Substitutions in a Minibinder for a Winged Helix Domain-Containing Protein

The target is a bacterial homologous-pairing protein 2 winged helix domain-containing protein, or possibly one domain of it.

Target sequence: MGGLPKELSRVFCSYNIESWQTVDFWDKVKLLKVVDSNVNYQSVYRLILRLVKDGYLTVDVAKSRYGQTTYTEAENLHDLRSQFCIESTSTLQELNLKKEEFESENKLLEEEVKALEDLKNQFPDIQFKIEQLRQTKIQDYELLKIKIRAISSLIDYLCT

Starting binder, 63 residues: MSRRERSRRRQERALRVVQRIAERLSEGASPEEARRIRRRMFVIFLEIIQLLTEEERRERRRQ

The two are predicted to dock like this:
Amino acid sequence: MGGLPKELSRVFCSYNIESWQTVDFWDKVKLLKVVDSNVNYQSVYRLILRLVKDGYLTVDVAKSRYGQTTYTEAENLHDLRSQFCIESTSTLQELNLKKEEFESENKLLEEEVKALEDLKNQFPDIQFKIEQLRQTKIQDYELLKIKIRAISSLIDYLCT
Amino acid sequence: MSRRERSRRRQERALRVVQRIAERLSEGASPEEARRIRRRMFVIFLEIIQLLTEEERRERRRQ
């Protein structure tokens, strides 16, 4: 299996790698829910080192503010990306940012539903109106779940 | 106690409840996330105030 590790291929299709620390790779692996449940921070670090050895990543001369090592894609990774990915990296990055926005909003909606339940119990004379509002928030929550599923499917398709 | 003062007290209670919830949700949150939570909870507070006001009007019309 020459070329890019499967675990990171979706990351490389979605992003240009410029001055990334290991944690940046790990955060994107978690965001994209790439590959199997055995992927962890240490395994990502080992894959980065393999890609440096194989010439797909370079170690930056200037380090981060706190002296952490950073990595930038080499020219041969850039060339390889154009062969594997059917969509531009900037488009995939925009889709992943939108997915992150949807997920953040969905978490907040869940908390608002809990807050409205508490308020419903504290104001019984308007409890049915509060429940109507709570049900609207639940509908918004469920709609966002569908959008997250759809955008995830689109990202997956574009990375094949 | 007057109708007007009872209404004010109920609105103050709603504010206190919403503030307590916002504080609980903001525990451990970044300053930016805490601001977002407070803004969203303030919108909920205004919706509750509207509902309380509508119910008070409804009670008046029934007398």

The site is largely helical. Acidic target residues such as E105 and E112 mark one end, and a nonpolar stretch runs from A115 and L119, through loop residues F123 and I126, to I130 and L133. The binder meets it with two helices. Residues numbered above 100 always belong to the target, and all others are the binder's unless labelled otherwise.

Every structure and binding effect described here is computed rather than measured. Each candidate is made from and compared with the parent, the best design so far.

1. With R10E and I21A in helix 1, the binder is predicted to bind the target less well. Reversing the charge of R10 removes its salt bridge to D125, and the small A21 only grazes A115, against which isoleucine rested. The binder shifts, pairing E10 with target R50 and losing hydrogen bonds from R13 and R36. Either substitution could be responsible.

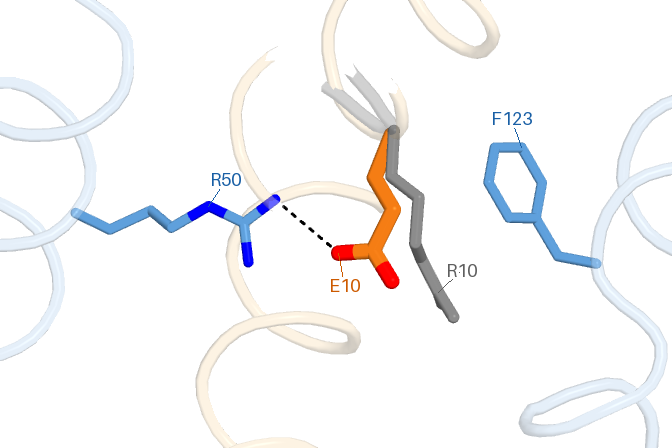
R10E near target R50 and F123, with the old binder overlaid on the new pose; old side chains are gray, new ones orange and target residues blue. Dashes in these pictures mark polar contacts in a single prediction; some don't hold up in repeat predictions, and the text doesn't count them.

2. The predicted outcome of L51I and L52E, in helix 2, is a loss of binding. L51 lies against K129 and I130, whereas I51 finds no lasting partner. Position 52 leaves F123 and I126 for a salt bridge with target R50 in a different pose, suggesting that the nonpolar loop patch accommodates a charge poorly.

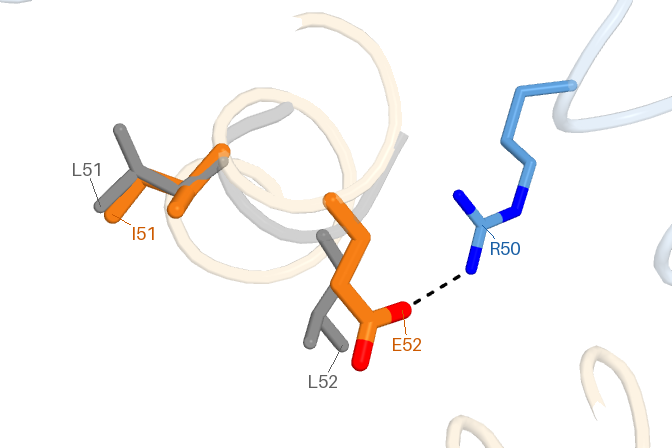
L52E and L51I with target R50, the old binder overlaid on the new pose.

3. Following R36K and E55K in helix 2, modelled binding is essentially unaltered. R36 hydrogen-bonds to S104, pairs with E105 and leans on L108, while lysine merely brushes S104 and L108. K55 keeps the contact with I126. The contacts do not explain why losing the arginine's bonds costs so little.

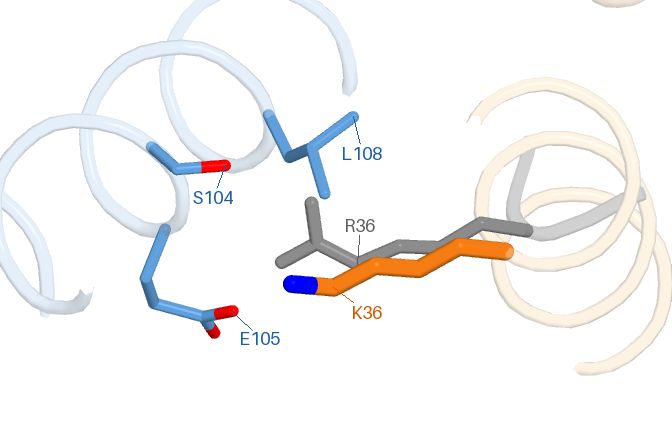
R36K beside target S104, E105 and L108.

4. The candidate carrying R10N and L52M is predicted to perform on a par with the parent. Neutral N10 gives up the D125 salt bridge, and M52 keeps F123 but not I126. The bridge appears dispensable, and methionine probably preserves enough of leucine's nonpolar character.

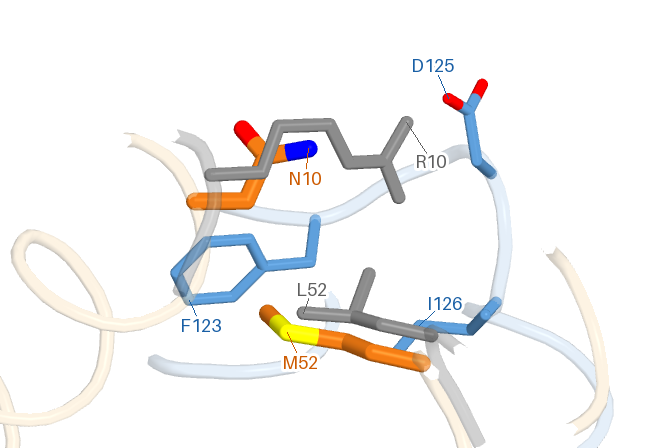
L52M and R10N with target F123, D125 and I126.

5. With E33R and E47F in helix 2, the binder is expected to bind better. Position 33, previously without a stable partner, forms a salt bridge to E111. F47 meets L133 as glutamate did, but an aromatic ring should suit a leucine neighbour better than a carboxylate. Elsewhere, R24 pairs with D118, I21 reaches L119 and I44 reaches L116, although I48 leaves L119 and L51 leaves I130. The credit cannot be divided, and both substitutions pass into the new parent.

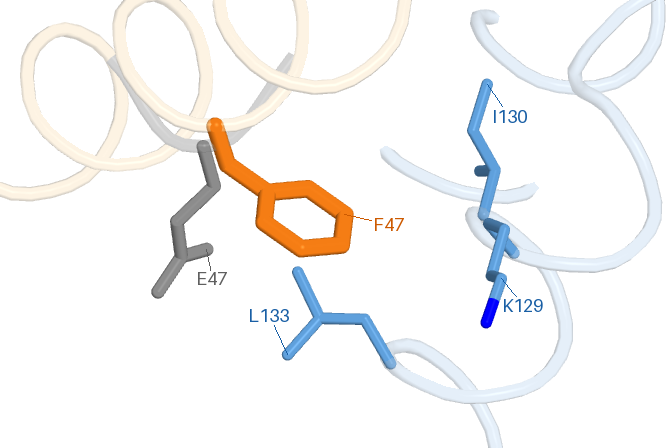
E47F among target K129, I130 and L133.

6. The computed outcome of R10K and L51D is a large loss of binding. In the parent, R10 pairs with D125 and L51 touches I126 and K129; the candidate cannot be placed reliably on the target. Since lysine conserves the charge, aspartate beside nonpolar I126 is the likelier cause.

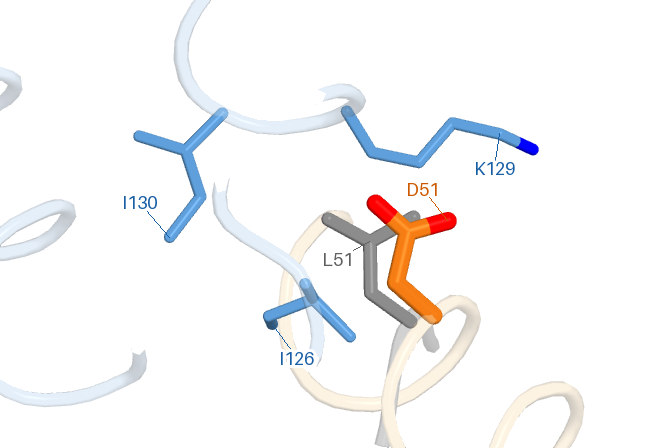
L51D with target I126, K129 and I130.

7. Following R4E in helix 1 and L51A, predicted binding is enhanced. Position 4 makes no persistent contact in either form. A51 keeps I126 but releases K129, which now pairs with E54, while F47 gains I130 and V18 loses L119. A smaller side chain may let its neighbours settle closer, though a longer-range charge effect of R4E is also possible. This candidate becomes the parent.

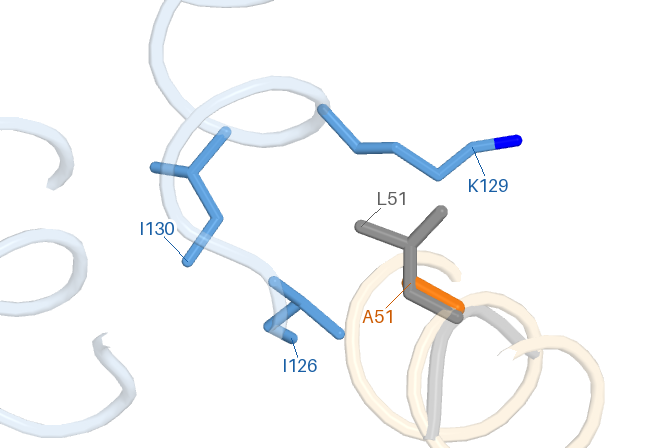
L51A with target I126, K129 and I130.

8. The form with V17I in helix 1 and F47E is predicted to perform worse than the parent. I17 retains Q122 and F123 and adds L119. E47, however, touches only L133, where the ring spanned K129, I130 and L133, and I48 slips off I126. The lost nonpolar cover probably outweighs any gain at position 17.

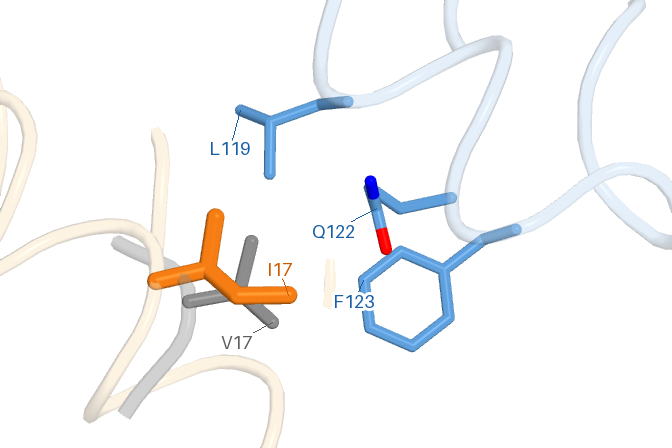
V17I beside target L119, Q122 and F123.

9. With I21L and R36Q in place, the binder is expected to bind far worse. No dependable pose emerges. In the parent, I21 fits against A115, D118 and L119, and R36 engages S104, E105 and L108. Leucine branches differently and glutamine cannot form a salt bridge, so shape, charge or both may matter.

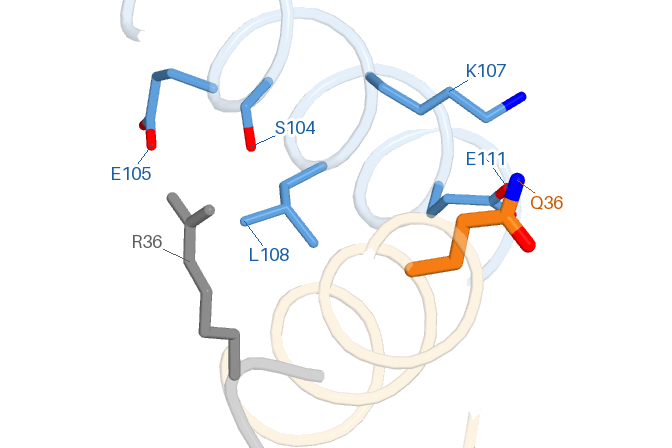
R36Q overlaid on the earlier pose, with target S104, E105, K107, L108 and E111.

10. The predicted outcome of L25Q in helix 1 and E55L is no real change in binding. Q25 stays against E111 and adds a hydrogen bond to its backbone, while L55 touches D125 as well as I126. These gains may be offset as R10 parts from D125 and L52 from F123. The parent is retained.

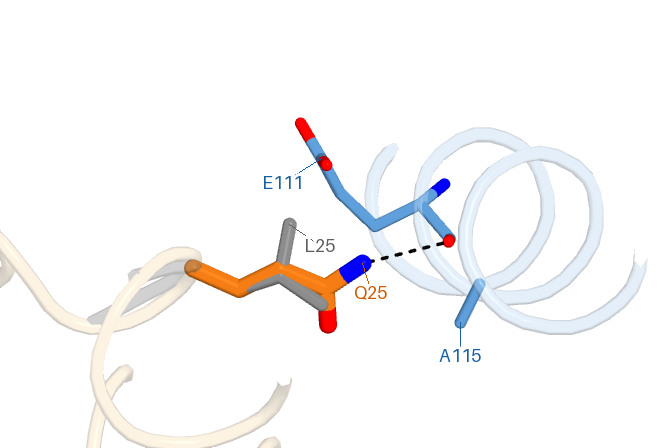
L25Q beside target E111 and A115.

11. Following I48L and L52M in helix 2, computed binding is about the same. L48 keeps I130 and exchanges I126 for L119, and M52 preserves the contacts with F123 and I126. This patch seems to accept different nonpolar side chains of similar size. Neither substitution is carried forward.

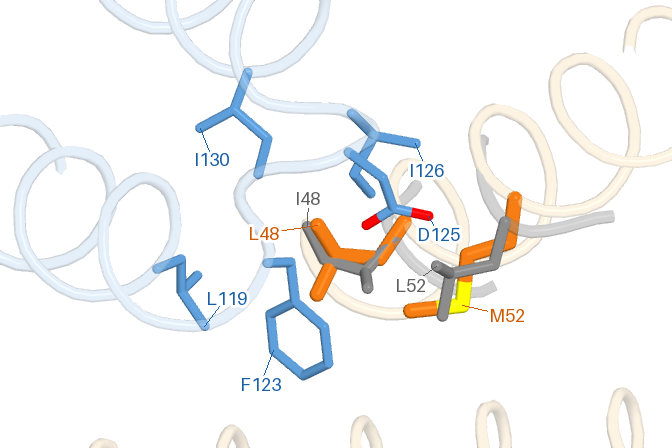
I48L and L52M with target L119, F123, D125, I126 and I130.

12. The candidate carrying I21K and, in helix 2, R40I is predicted to perform far worse than the parent. K21 keeps A115 and pairs with D118, but loses L119, and the R24 bridge to D118 disappears. I40 still touches E112 but cannot replace arginine's salt bridges to E105 and E112. The binder moves, drawing I48 from I130 and L52 from F123. Each substitution plausibly mismatches its surroundings: a charge near nonpolar residues, and a hydrocarbon near acids.

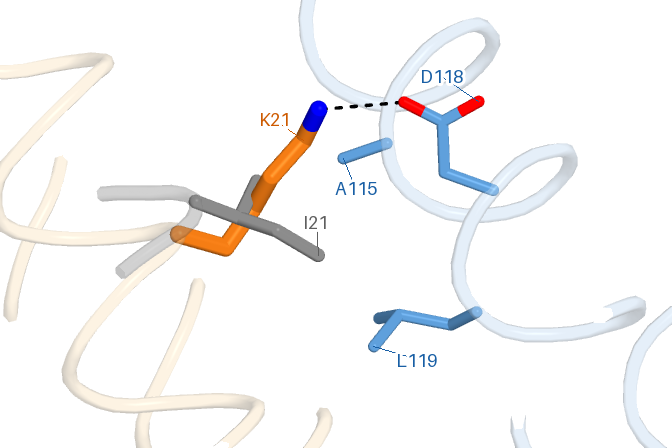
I21K beside target A115, D118 and L119.

13. With R24E in helix 1 and F47R, the binder is expected to bind much more weakly. Its position on the target is uncertain, so only the parent's contacts offer clues. E24 would face the like charge of D118, arginine's former partner, and R47 would bring a charge to I130 and L133, close to positive K129.

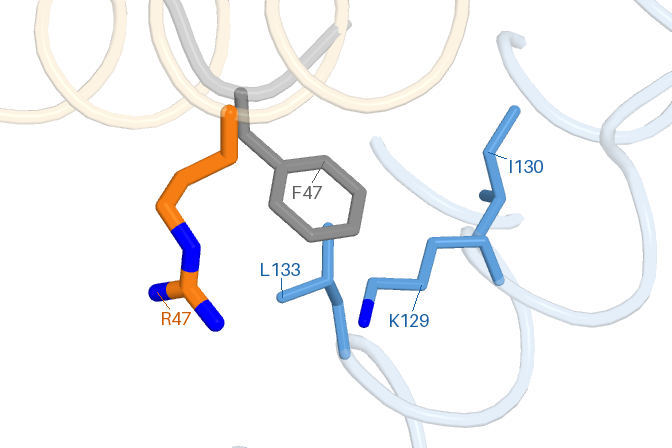
F47R with target K129, I130 and L133.

14. The modelled outcome of R24Q and R36G is a large loss of binding. Q24 lets go of D118, and G36, having no side chain, loses S104 and E105 and scarcely reaches L108. Glycine may also loosen the helix. A restored bridge from R33 to E111 does not compensate. Position 36 may need a positive charge, since the lysine candidate holds level, but the glutamine and glycine candidates each carry a second substitution.

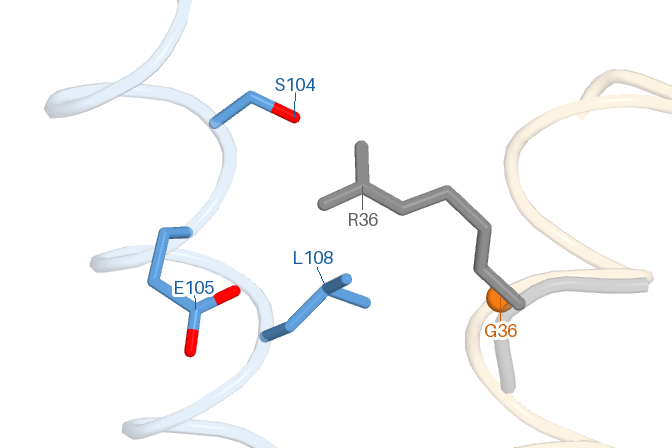
R36G beside target S104, E105 and L108.

15. Following R13D in helix 1 and I37M in helix 2, predicted binding is sharply reduced. R13 hydrogen-bonds to the Q122 backbone and lies along F123; the short aspartate loses that bond and hardly meets the ring. V17 also trades F123 for L119. M37 contacts L108 and E111, where isoleucine only skimmed L108, so the damage more probably comes from R13D.

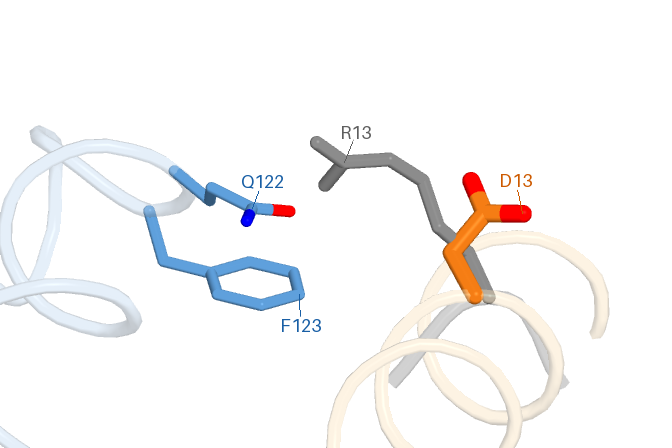
R13D beside target Q122 and F123.

16. The form with R10F and V17T is predicted to perform worse than the parent. F10 loses the D125 bridge and finds no replacement. T17 keeps F123, adds L119 and hydrogen-bonds to Q122, which valine simply touched. Because other candidates lose that bridge with little effect, the cost may lie in partly burying a hydroxyl or leaving an aromatic ring exposed.

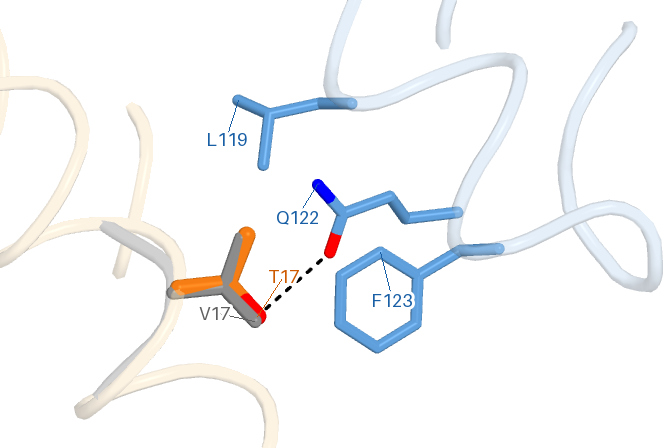
V17T beside target L119, Q122 and F123.

The best design overall is candidate 7, which carries R4E, E33R, E47F and L51A. It is predicted to bind far better than the starting binder, and its interface is modelled with confidence. In this complex, R33 rests against K107 instead of pairing with E111.

Final sequence: MSREERSRRRQERALRVVQRIAERLSEGASPERARRIRRRMFVIFLFIIQALTEEERRERRRQ

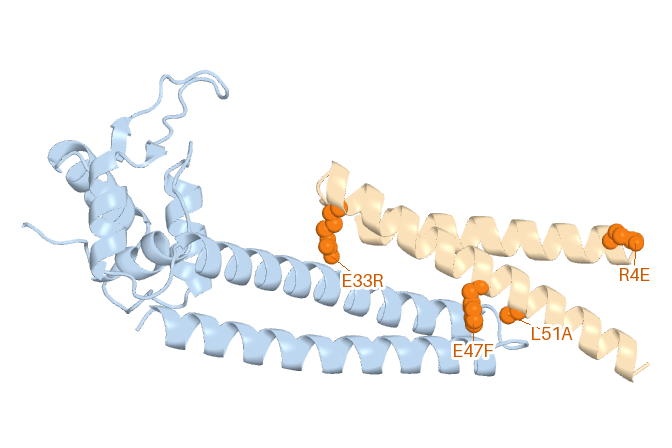
The final complex, with the target pale blue, the binder pale orange and side chains that differ from the start as orange spheres.

For this target, the predictions favor a nonpolar core bordered by complementary charges, although paired substitutions make each position's role an inference. On helix 1, A14, V17 and I21 cover the target from A115 to F123. On helix 2, I44 meets L116, aromatic F47 covers I130 and L133, and positions 48 and 52 take medium-sized nonpolar side chains. A small alanine suits position 51, with E54 nearby to pair with K129. At the border, the predictions favor positive side chains at 36 and 40 facing E105 and E112, R24 facing D118, and R13 reaching Q122 and F123, while positions 10, 25 and 55 allow more variety. They disfavor acids at 13, 24, 51 or 52, either charge at 47, replacement of I21, and loss of positive charge opposite the acidic end of the site.